# Antibody Fv designs against a Streptosporangiales DUF5678 protein

The target was a DUF5678 domain-containing protein from Streptosporangiales, possibly represented here by a single domain. Its binding site spanned β-strands and adjoining loops, mixing nonpolar and charged side chains. All structures and binding effects described here were computed, not measured.

Target sequence: MTSELAERKRALELLRTAFPDYRIVFSKGRWVAVSAGSPPEVFFAESPSRLCGQLFQAQLRAGGTVVPFRRAVPPRDGTAEAAP

Starting Fv: VH: EVQLVESGAEVKKPGASVKVSCKASGYDDDVFSIHWVRQAPGQRLEWMGWIIPVTGETKYSQKFQDRVTITRDTSASTAYMELSSLRSEDTAIYYCARMPLRVSNSPSPGPPYALEYWGQGTLVTVSS VL: QSALTQPASVSGSPGQSITISCTGTSSDGEKYLNVSWFQQHPGKAPKLMLYDDSKRPSGVSSRFSGSKSGNTASLTISGLQAEDEADYYCSSLTSSNPYVFGGGTKLTVL

Here is the predicted structure of the unmutated complex.
């Protein structure tokens, strides 16, 4: 329990640091990233490493151009963060 | 099937605020945005803004950005729209509507990328 | 400033076909994507009739069809019926304003 939650929190922190132009959450058992674009795009992955790979490839396809988020409302804690 | 149920009609005085709720029912695994759209009597539809409940991110129409706040409570499957500093011209029906987001690298066709599900509308009357 | 322009009204007789236009106002770099069409009867919420320019949701009659060429989208209703009398709105995603509606068109069936 504690180890799994600690690993999830660490992975979220690393992903958010590596991809600051995405909103990244863990929700309903999935890793989720939402781009800043118009329209927004959603990326799902089973693991943080798979999500990292998808976001890296998406940045390469965009030619290194990423639209930064403006001051967005912080991510809302969903049902995926149900903790004992 | 998804249904959106909005809170009841409101009567407000100028200068007050109003907060309308939009509760989703039915199971839905998609990531989506909730939009707020208003319509004054006899007038056109006016987009006000959206929220992506899974992240909490919002976007606002330039017209409303100084007076509107959109929030959510994911544990209650509910979005909220608060409009402050009300004026008589804010008298309108306020709708919520839902649009699924486009999923990158999805192997299957997604649901319609459109505002398919609408709430019943909430009448807000602003009068002195 | 982004805008979608529709005619204020259009009319037709039962059995005829009519077309409602939706034209984006050009500004430098602005693009109109994923046009949707909505039907609204008095006192009711809008109903989605078309999305992604021309796709119909389940349960919408094939009498409703859509197209887009350049900055102009079109809704065509064939075999007009009295129940088609309503207000019709186009909408689009834009790069500067995430969503926009057209001004609406009142369809009268004579």
């Amino acid at each position: 329990m504690t180890s799994e939650l600690a690993e999830r929190k660490r992975a979220l922190e690393l992903l958010r640091t590596a991809f600051p132009d995405y909103r990244i959450v863990f929700s309903k058992g999935r890793w989720v990233a939402v781009s800043a674009g118009s329209p927004p795009e959603v990326f799902f992955a089973e693991s943080p490493s798979r999500l990292c790979g998808q976001l890296f490839q998406a940045q390469l396809r965009a030619g290194g151009t990423v639209v930064p988020f403006r001051r967005a409302v912080p991510p809302r804690d969903g049902t995926a963060e149900a903790a004992p | 099937e998804v249904q959106l149920v909005e809170s009841g009609a409101e009567v407000k005085k100028p200068g007050a605020s109003v907060k309308v709720s939009c509760k989703a029912s039915g199971y839905d695994d998609d990531v989506f945005s909730i939009h707020w759209v208003r319509q004054a009597p006899g007038q056109r539809l006016e987009w006000m803004g959206w929220i992506i409940p899974v992240t909490g991110e919002t976007k606002y129409s330039q017209k409303f950005q100084d007076r509107v706040t959109i929030t959510r409570d994911t544990s209650a499957s509910t979005a909220y729209m608060e409009l402050s500093s009300l004026r008589s011209e804010d008298t309108a029906i306020y709708y919520c509507a839902r649009m699924p987001l486009r999923v990158s690298n999805s192997p299957s066709p997604g649901p319609p990328y459109a505002l398919e599900y609408w709430g019943q509308g909430t009448l807000v009357t602003v009068s002195s | 400033q982004s805008a979608l322009t529709q005619p204020a009204s259009v009319s037709g007789s039962p059995g005829q076909s009519i077309t409602i236009s939706c034209t984006g106002t050009s500004s430098d770099g602005e693009k109109y994507l994923n046009v949707s069409w909505f039907q609204q009867h008095p006192g009711k919420a809008p109903k989605l009739m078309l999305y992604d320019d021309s796709k119909r949701p389940s349960g919408v009659s094939s009498r409703f069809s859509g197209s887009k060429s350049g900055n102009t989208a079109s809704l065509t209703i064939s075999g007009l019926q009295a129940e088609d009398e309503a207000d019709y709105y186009c909408s689009s995603l834009t790069s500067s304003n995430p969503y926009v509606f057209g001004g609406g068109t009142k369809l009268t069936v004579l």

Numbering runs sequentially along each chain; binder residues are marked heavy or light.

At the start, CDR-H3 paired its backbone with target V42 and lay against E41, F43 and F44. CDR-H2 covered target R23, V34 and P40, CDR-H1 reached K28 and R30, and CDR-L3 met S38 and P39. Each design was built from and compared with the best so far, called the working design.

## Heavy P53→S + heavy K59→T

With heavy P53→S + heavy K59→T, predicted binding was flat. Neither position held the target steadily before or after. Elsewhere, heavy V54 met target V32 and heavy E57 formed a salt bridge with target R23, while CDR-H1 lost hydrogen bonds to target K28 and R30. These changes may have cancelled out, and the starting Fv remained the working design.

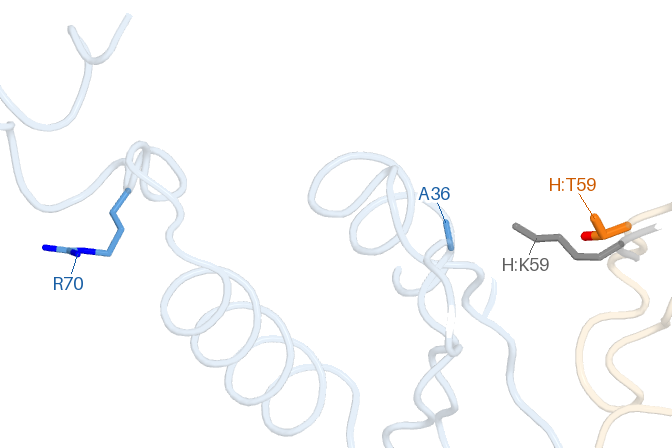
Heavy K59→T, with the old side chain in gray, the new one in orange, and target A36 and R70 in blue. In every panel, a dashed line is a polar contact in that particular model; a bond that most other predictions lack is treated as absent in the text.

## Heavy T55→V

Engineered into the working design, heavy T55→V tightened predicted binding. Threonine had rested against target R23 and V34; valine kept both and added V25. Heavy E57 also gained packing and a salt bridge with target R23. Exchanging a hydroxyl for a methyl probably suited this patch of valines and the arginine's nonpolar stem. The mutation was kept.

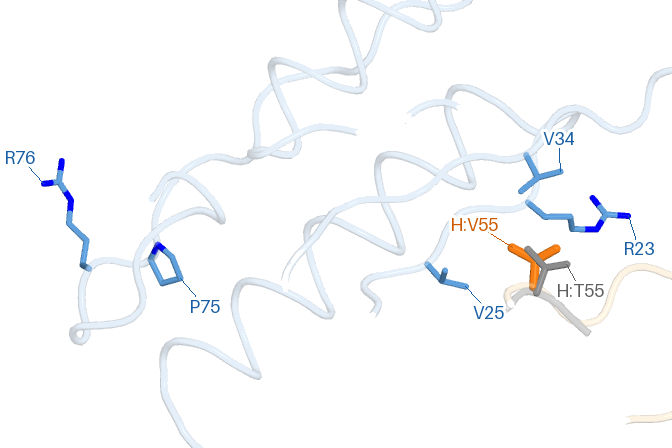
Heavy T55→V with target R23, V25 and V34.

## Heavy V31→G + heavy S104→Y

Heavy V31→G + heavy S104→Y was predicted to enhance affinity. Glycine gave up valine's packing against target V42 and F44, only grazing the latter. Tyrosine lost serine's hydrogen bond to target E41 but retained the packing against E41 and F43 and the backbone pairing with V42. It also reached a target helix, contacting Q54 and A58 and hydrogen bonding to Q57 and R61.

Heavy I52 and heavy V103 gained contacts with target V34 and V42, respectively, while light T94 lost its bond to target S38. Tyrosine's reach offered a plausible explanation, though this design did not separate the mutations. Both were carried forward.

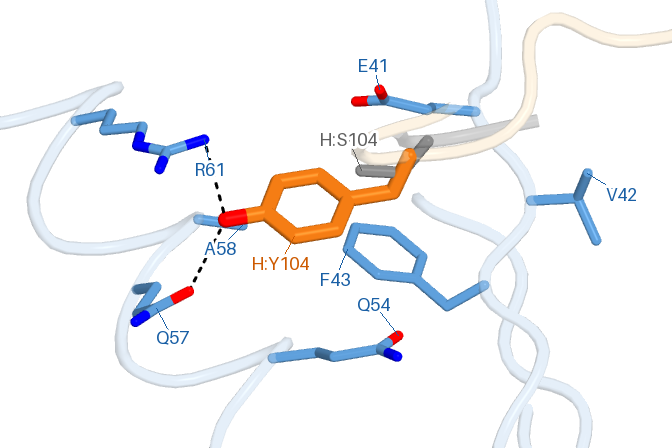
Heavy S104→Y with target E41, V42, F43, Q54, Q57, A58 and R61.

## Heavy P109→G

With heavy P109→G, the Fv was expected to grip the target about as well as before. Neither residue made a lasting contact. The pose shifted, bringing heavy E57 against target F69 and restoring the bond from light T94 to target S38. Proline stayed.

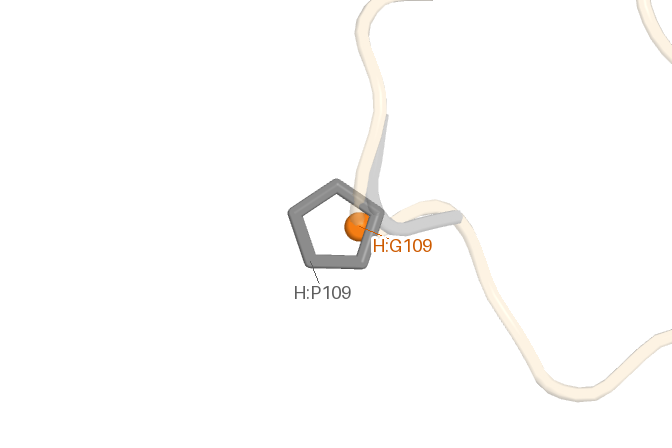
Heavy P109→G, with the old binder overlaid on the new pose.

## Heavy E57→Y + light S95→D

The heavy E57→Y + light S95→D variant matched the working design in modelled binding. In a shifted pose, tyrosine stayed against target R23 and traded the salt bridge for contact with target A36, perhaps an even exchange. Aspartate lost serine's faint contact with target S38. Neither was kept.

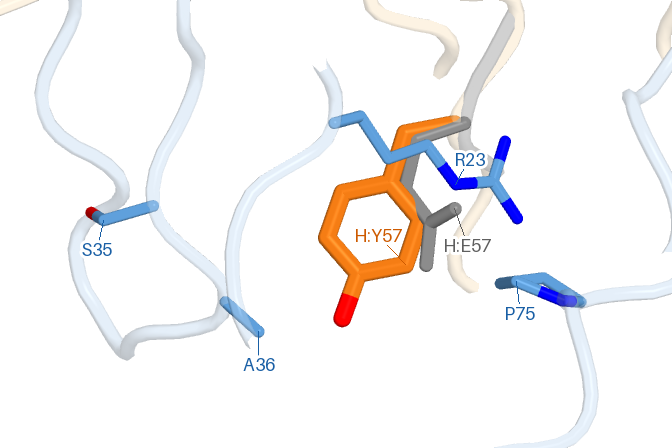
Heavy E57→Y with target R23, S35, A36 and P75.

## Heavy V54→P

The prediction for heavy V54→P was little change in binding. Valine had leaned on target V32, whereas proline only brushed V25. As the pose moved, heavy D28 and D30 formed salt bridges with target R30, and heavy D30 met target F44, possibly compensating. The mutation was dropped.

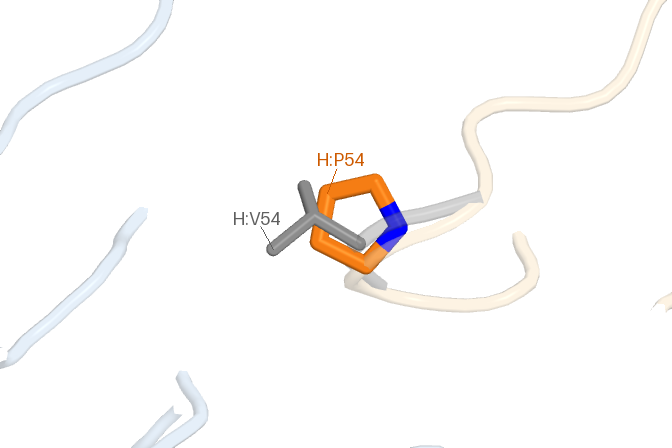
Heavy V54→P, with the old binder overlaid on the new pose.

## Heavy V55→R + light S95→N

Introducing heavy V55→R + light S95→N greatly loosened predicted binding. The complex could not be modelled reliably, leaving the new contacts unknown. Valine had fitted against target R23, V25 and V34, while serine had only skimmed S38. A long, positive side chain beside target R23 was the likelier problem, although it was not tested alone. Both mutations were discarded.

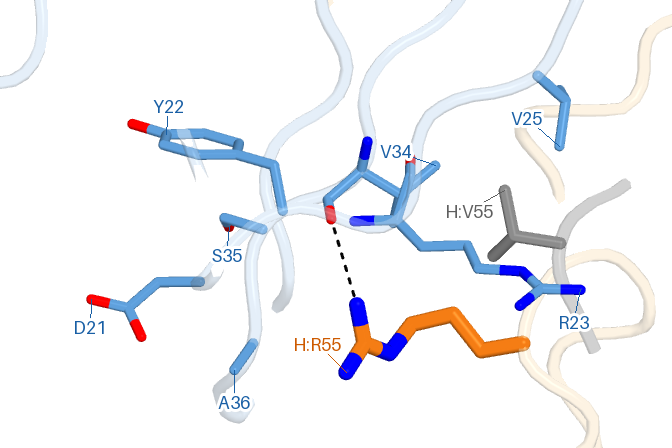
Heavy V55→R with target residues including R23, V25 and V34.

## Heavy W50→F

Heavy W50→F was computed to preserve affinity. The smaller ring kept only a trace of tryptophan's contact with target P40, suggesting that close packing from this position was dispensable. Tryptophan was retained.

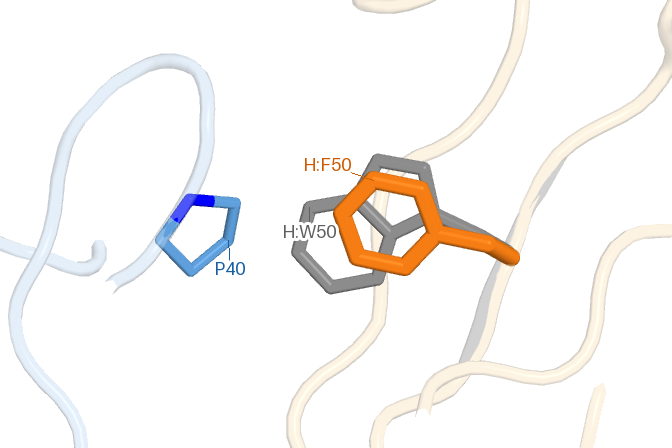
Heavy W50→F with target P40.

## Heavy V103→N + heavy N105→R

With heavy V103→N + heavy N105→R, the predicted grip was about the same. Asparagine covered target V42 and F44 as valine had. Arginine settled against target Q54, replacing marginal contacts with Q57 and R61. Heavy Y104 gained packing against target R61, and CDR-L3 gained contacts with target S38 and P39. The contacts did not explain the lack of benefit, and the pair was not adopted.

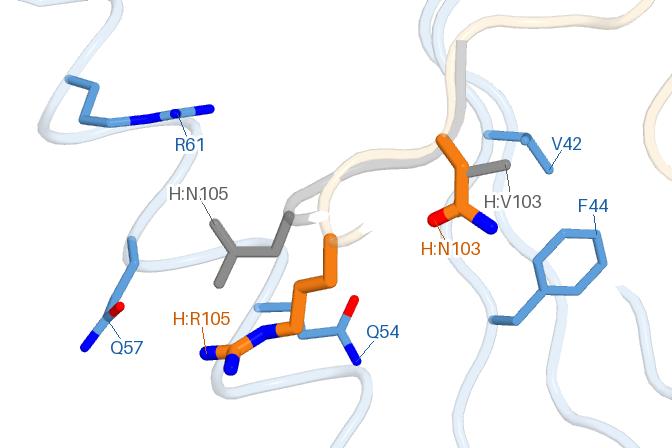
Heavy V103→N + heavy N105→R with target V42, F44, Q54, Q57 and R61.

## Heavy V55→F + heavy Y104→L

The heavy V55→F + heavy Y104→L variant was a far weaker predicted binder than the working design. No trustworthy pose emerged. Phenylalanine may have crowded valine's site against target R23, V25 and V34, and leucine could not supply tyrosine's hydrogen bonds to target Q57 and R61. Either or both could have been responsible, and neither was kept.

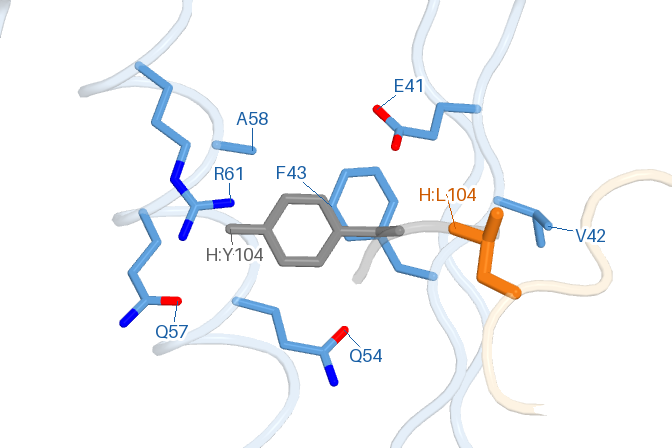
Heavy Y104→L overlaid on the earlier pose, with target residues including E41, F43, Q57 and R61.

## Heavy N105→G + light S95→K

For heavy N105→G + light S95→K, predicted binding went up. Glycine grazed target F44 and Q54 where asparagine had grazed Q57 and R61; lysine, like serine, hardly met target S38.

The larger change was at heavy Y104, which gave up packing against target Q54 and A58 but gained a hydrogen bond to E41 and backbone pairing with F44. Heavy D30 also met target F44, while heavy V103 left target V42. Glycine's flexibility may have let the loop pair further along the strand, but its effect was not isolated. Both mutations entered the working design.

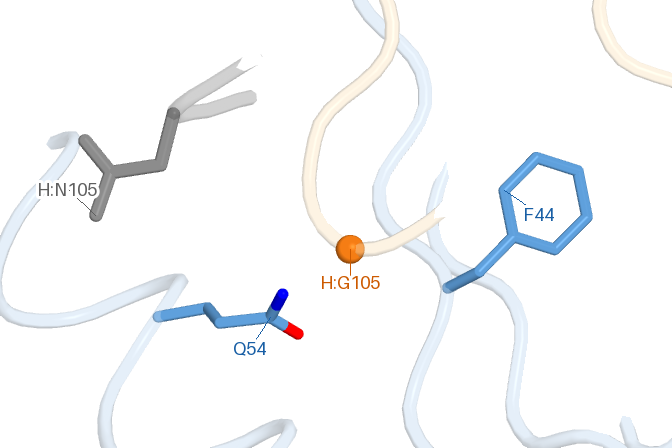
Heavy N105→G with target F44 and Q54.

## Light N97→T

Added to the working design, light N97→T preserved predicted binding. A glancing contact with target S38 became a backbone hydrogen bond, which may have offered little over bonding to water. Asparagine stayed.

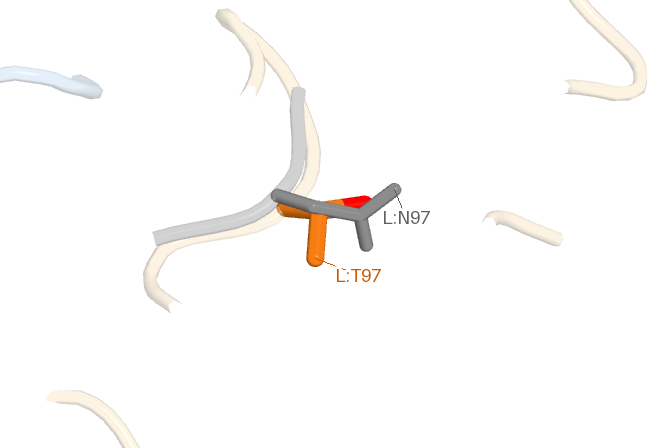
Close-up of light N97→T.

## Heavy Y113→Q

Heavy Y113→Q was predicted to lower affinity. Glutamine still lay against target P39 but lost tyrosine's hydrogen bond to the P40 backbone. Heavy Y104 returned to target Q54 and A58, losing its bonds to E41 and F44, and heavy S106 came off target F44. Heavy Y113 therefore seemed to help position the wider loop. The mutation was rejected.

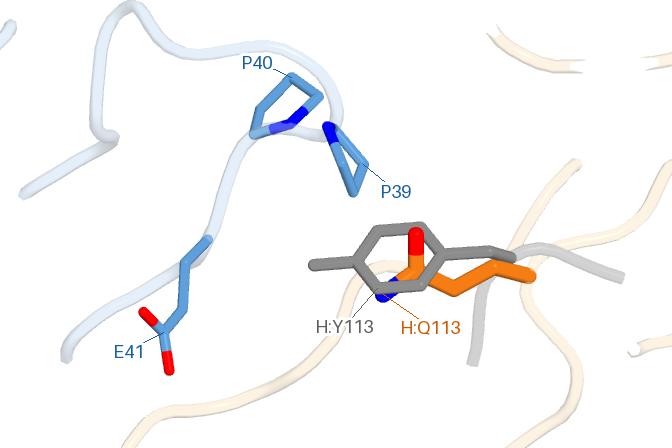
Heavy Y113→Q with target P39, P40 and E41.

## Heavy E57→T + light T94→K

With heavy E57→T + light T94→K, the modelled grip hardly changed. Threonine still touched target R23 without the salt bridge, again suggesting that the charge pair was optional. Lysine kept the backbone hydrogen bond to target S38, while light L93 lost contact with target P39. The working design stood.

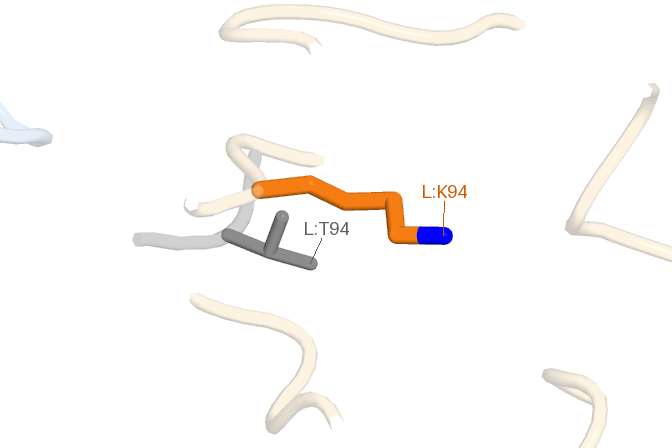
Light T94→K, with the old binder overlaid on the new pose.

## Heavy Y104→A

The heavy Y104→A variant was a weaker predicted binder than the working design. Alanine retained backbone pairing with target V42 and contact with F43, but lost the packing and hydrogen bond at E41 and the pairing with F44. Heavy S106 also left target F44. This single mutation supported a role for the tyrosine side chain, probably in both covering the strand and steadying the backbone. Tyrosine was retained.

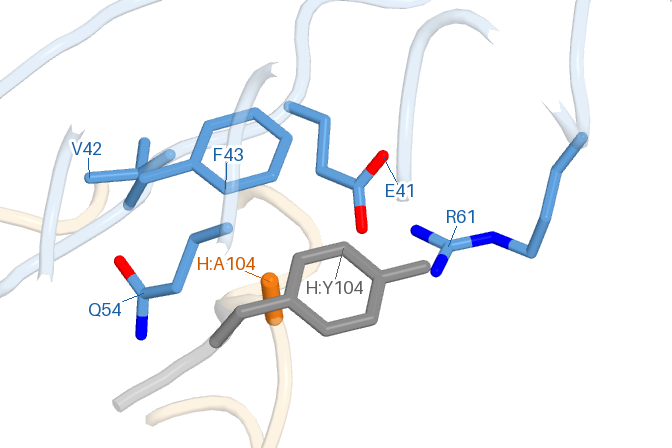
Heavy Y104→A with target E41, V42, F43, Q54 and R61.

## Heavy S106→G + light K95→S

For heavy S106→G + light K95→S, computed binding stayed level. Glycine lost most of serine's contact with target F44, and light 95 remained barely within reach of target S38. Tolerance of this reversion suggested, without proving, that heavy N105→G had driven the earlier gain. Neither mutation was adopted.

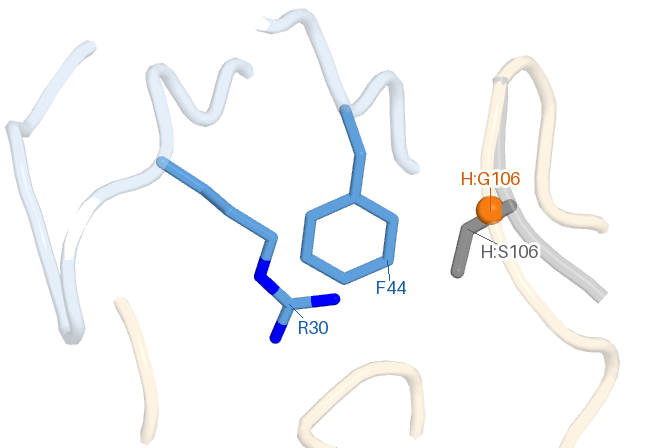
Heavy S106→G with target R30 and F44.

## Final design

The best design carried heavy V31→G + heavy T55→V + heavy S104→Y + heavy N105→G + light S95→K. It was predicted to bind far better than the starting Fv, with a confidently modelled interface.

Final Fv: VH: EVQLVESGAEVKKPGASVKVSCKASGYDDDGFSIHWVRQAPGQRLEWMGWIIPVVGETKYSQKFQDRVTITRDTSASTAYMELSSLRSEDTAIYYCARMPLRVYGSPSPGPPYALEYWGQGTLVTVSS VL: QSALTQPASVSGSPGQSITISCTGTSSDGEKYLNVSWFQQHPGKAPKLMLYDDSKRPSGVSSRFSGSKSGNTASLTISGLQAEDEADYYCSSLTKSNPYVFGGGTKLTVL

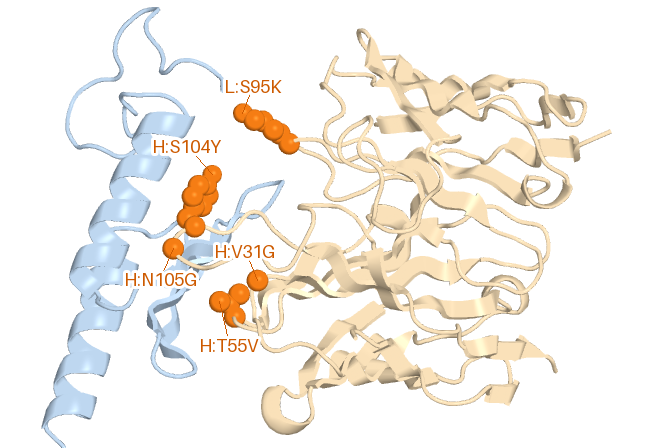
The final complex, with the target in pale blue, the binder in pale orange and side chains changed from the start as orange spheres.

## What the target wants from a binder

The predictions favored a CDR-H3 that paired with the target strand at V42 and F44 through the backbones of heavy R102 and Y104. They preferred tyrosine, which combines a broad ring with a hydrogen-bonding tip, at heavy 104 against target E41 and F43, and at heavy 113 against target P39 and P40. Glycine at heavy 105 probably helped this arrangement. At heavy 55, they favored compact, nonpolar valine against target R23, V25 and V34.

The predictions argued against alanine at heavy 104 and glutamine at heavy 113. Arginine or phenylalanine at heavy 55 and leucine at heavy 104 also looked risky, though each appeared only in a pair. Heavy 50, 54, 57 and 103 and the tested CDR-L3 positions accepted substitutions with little predicted cost.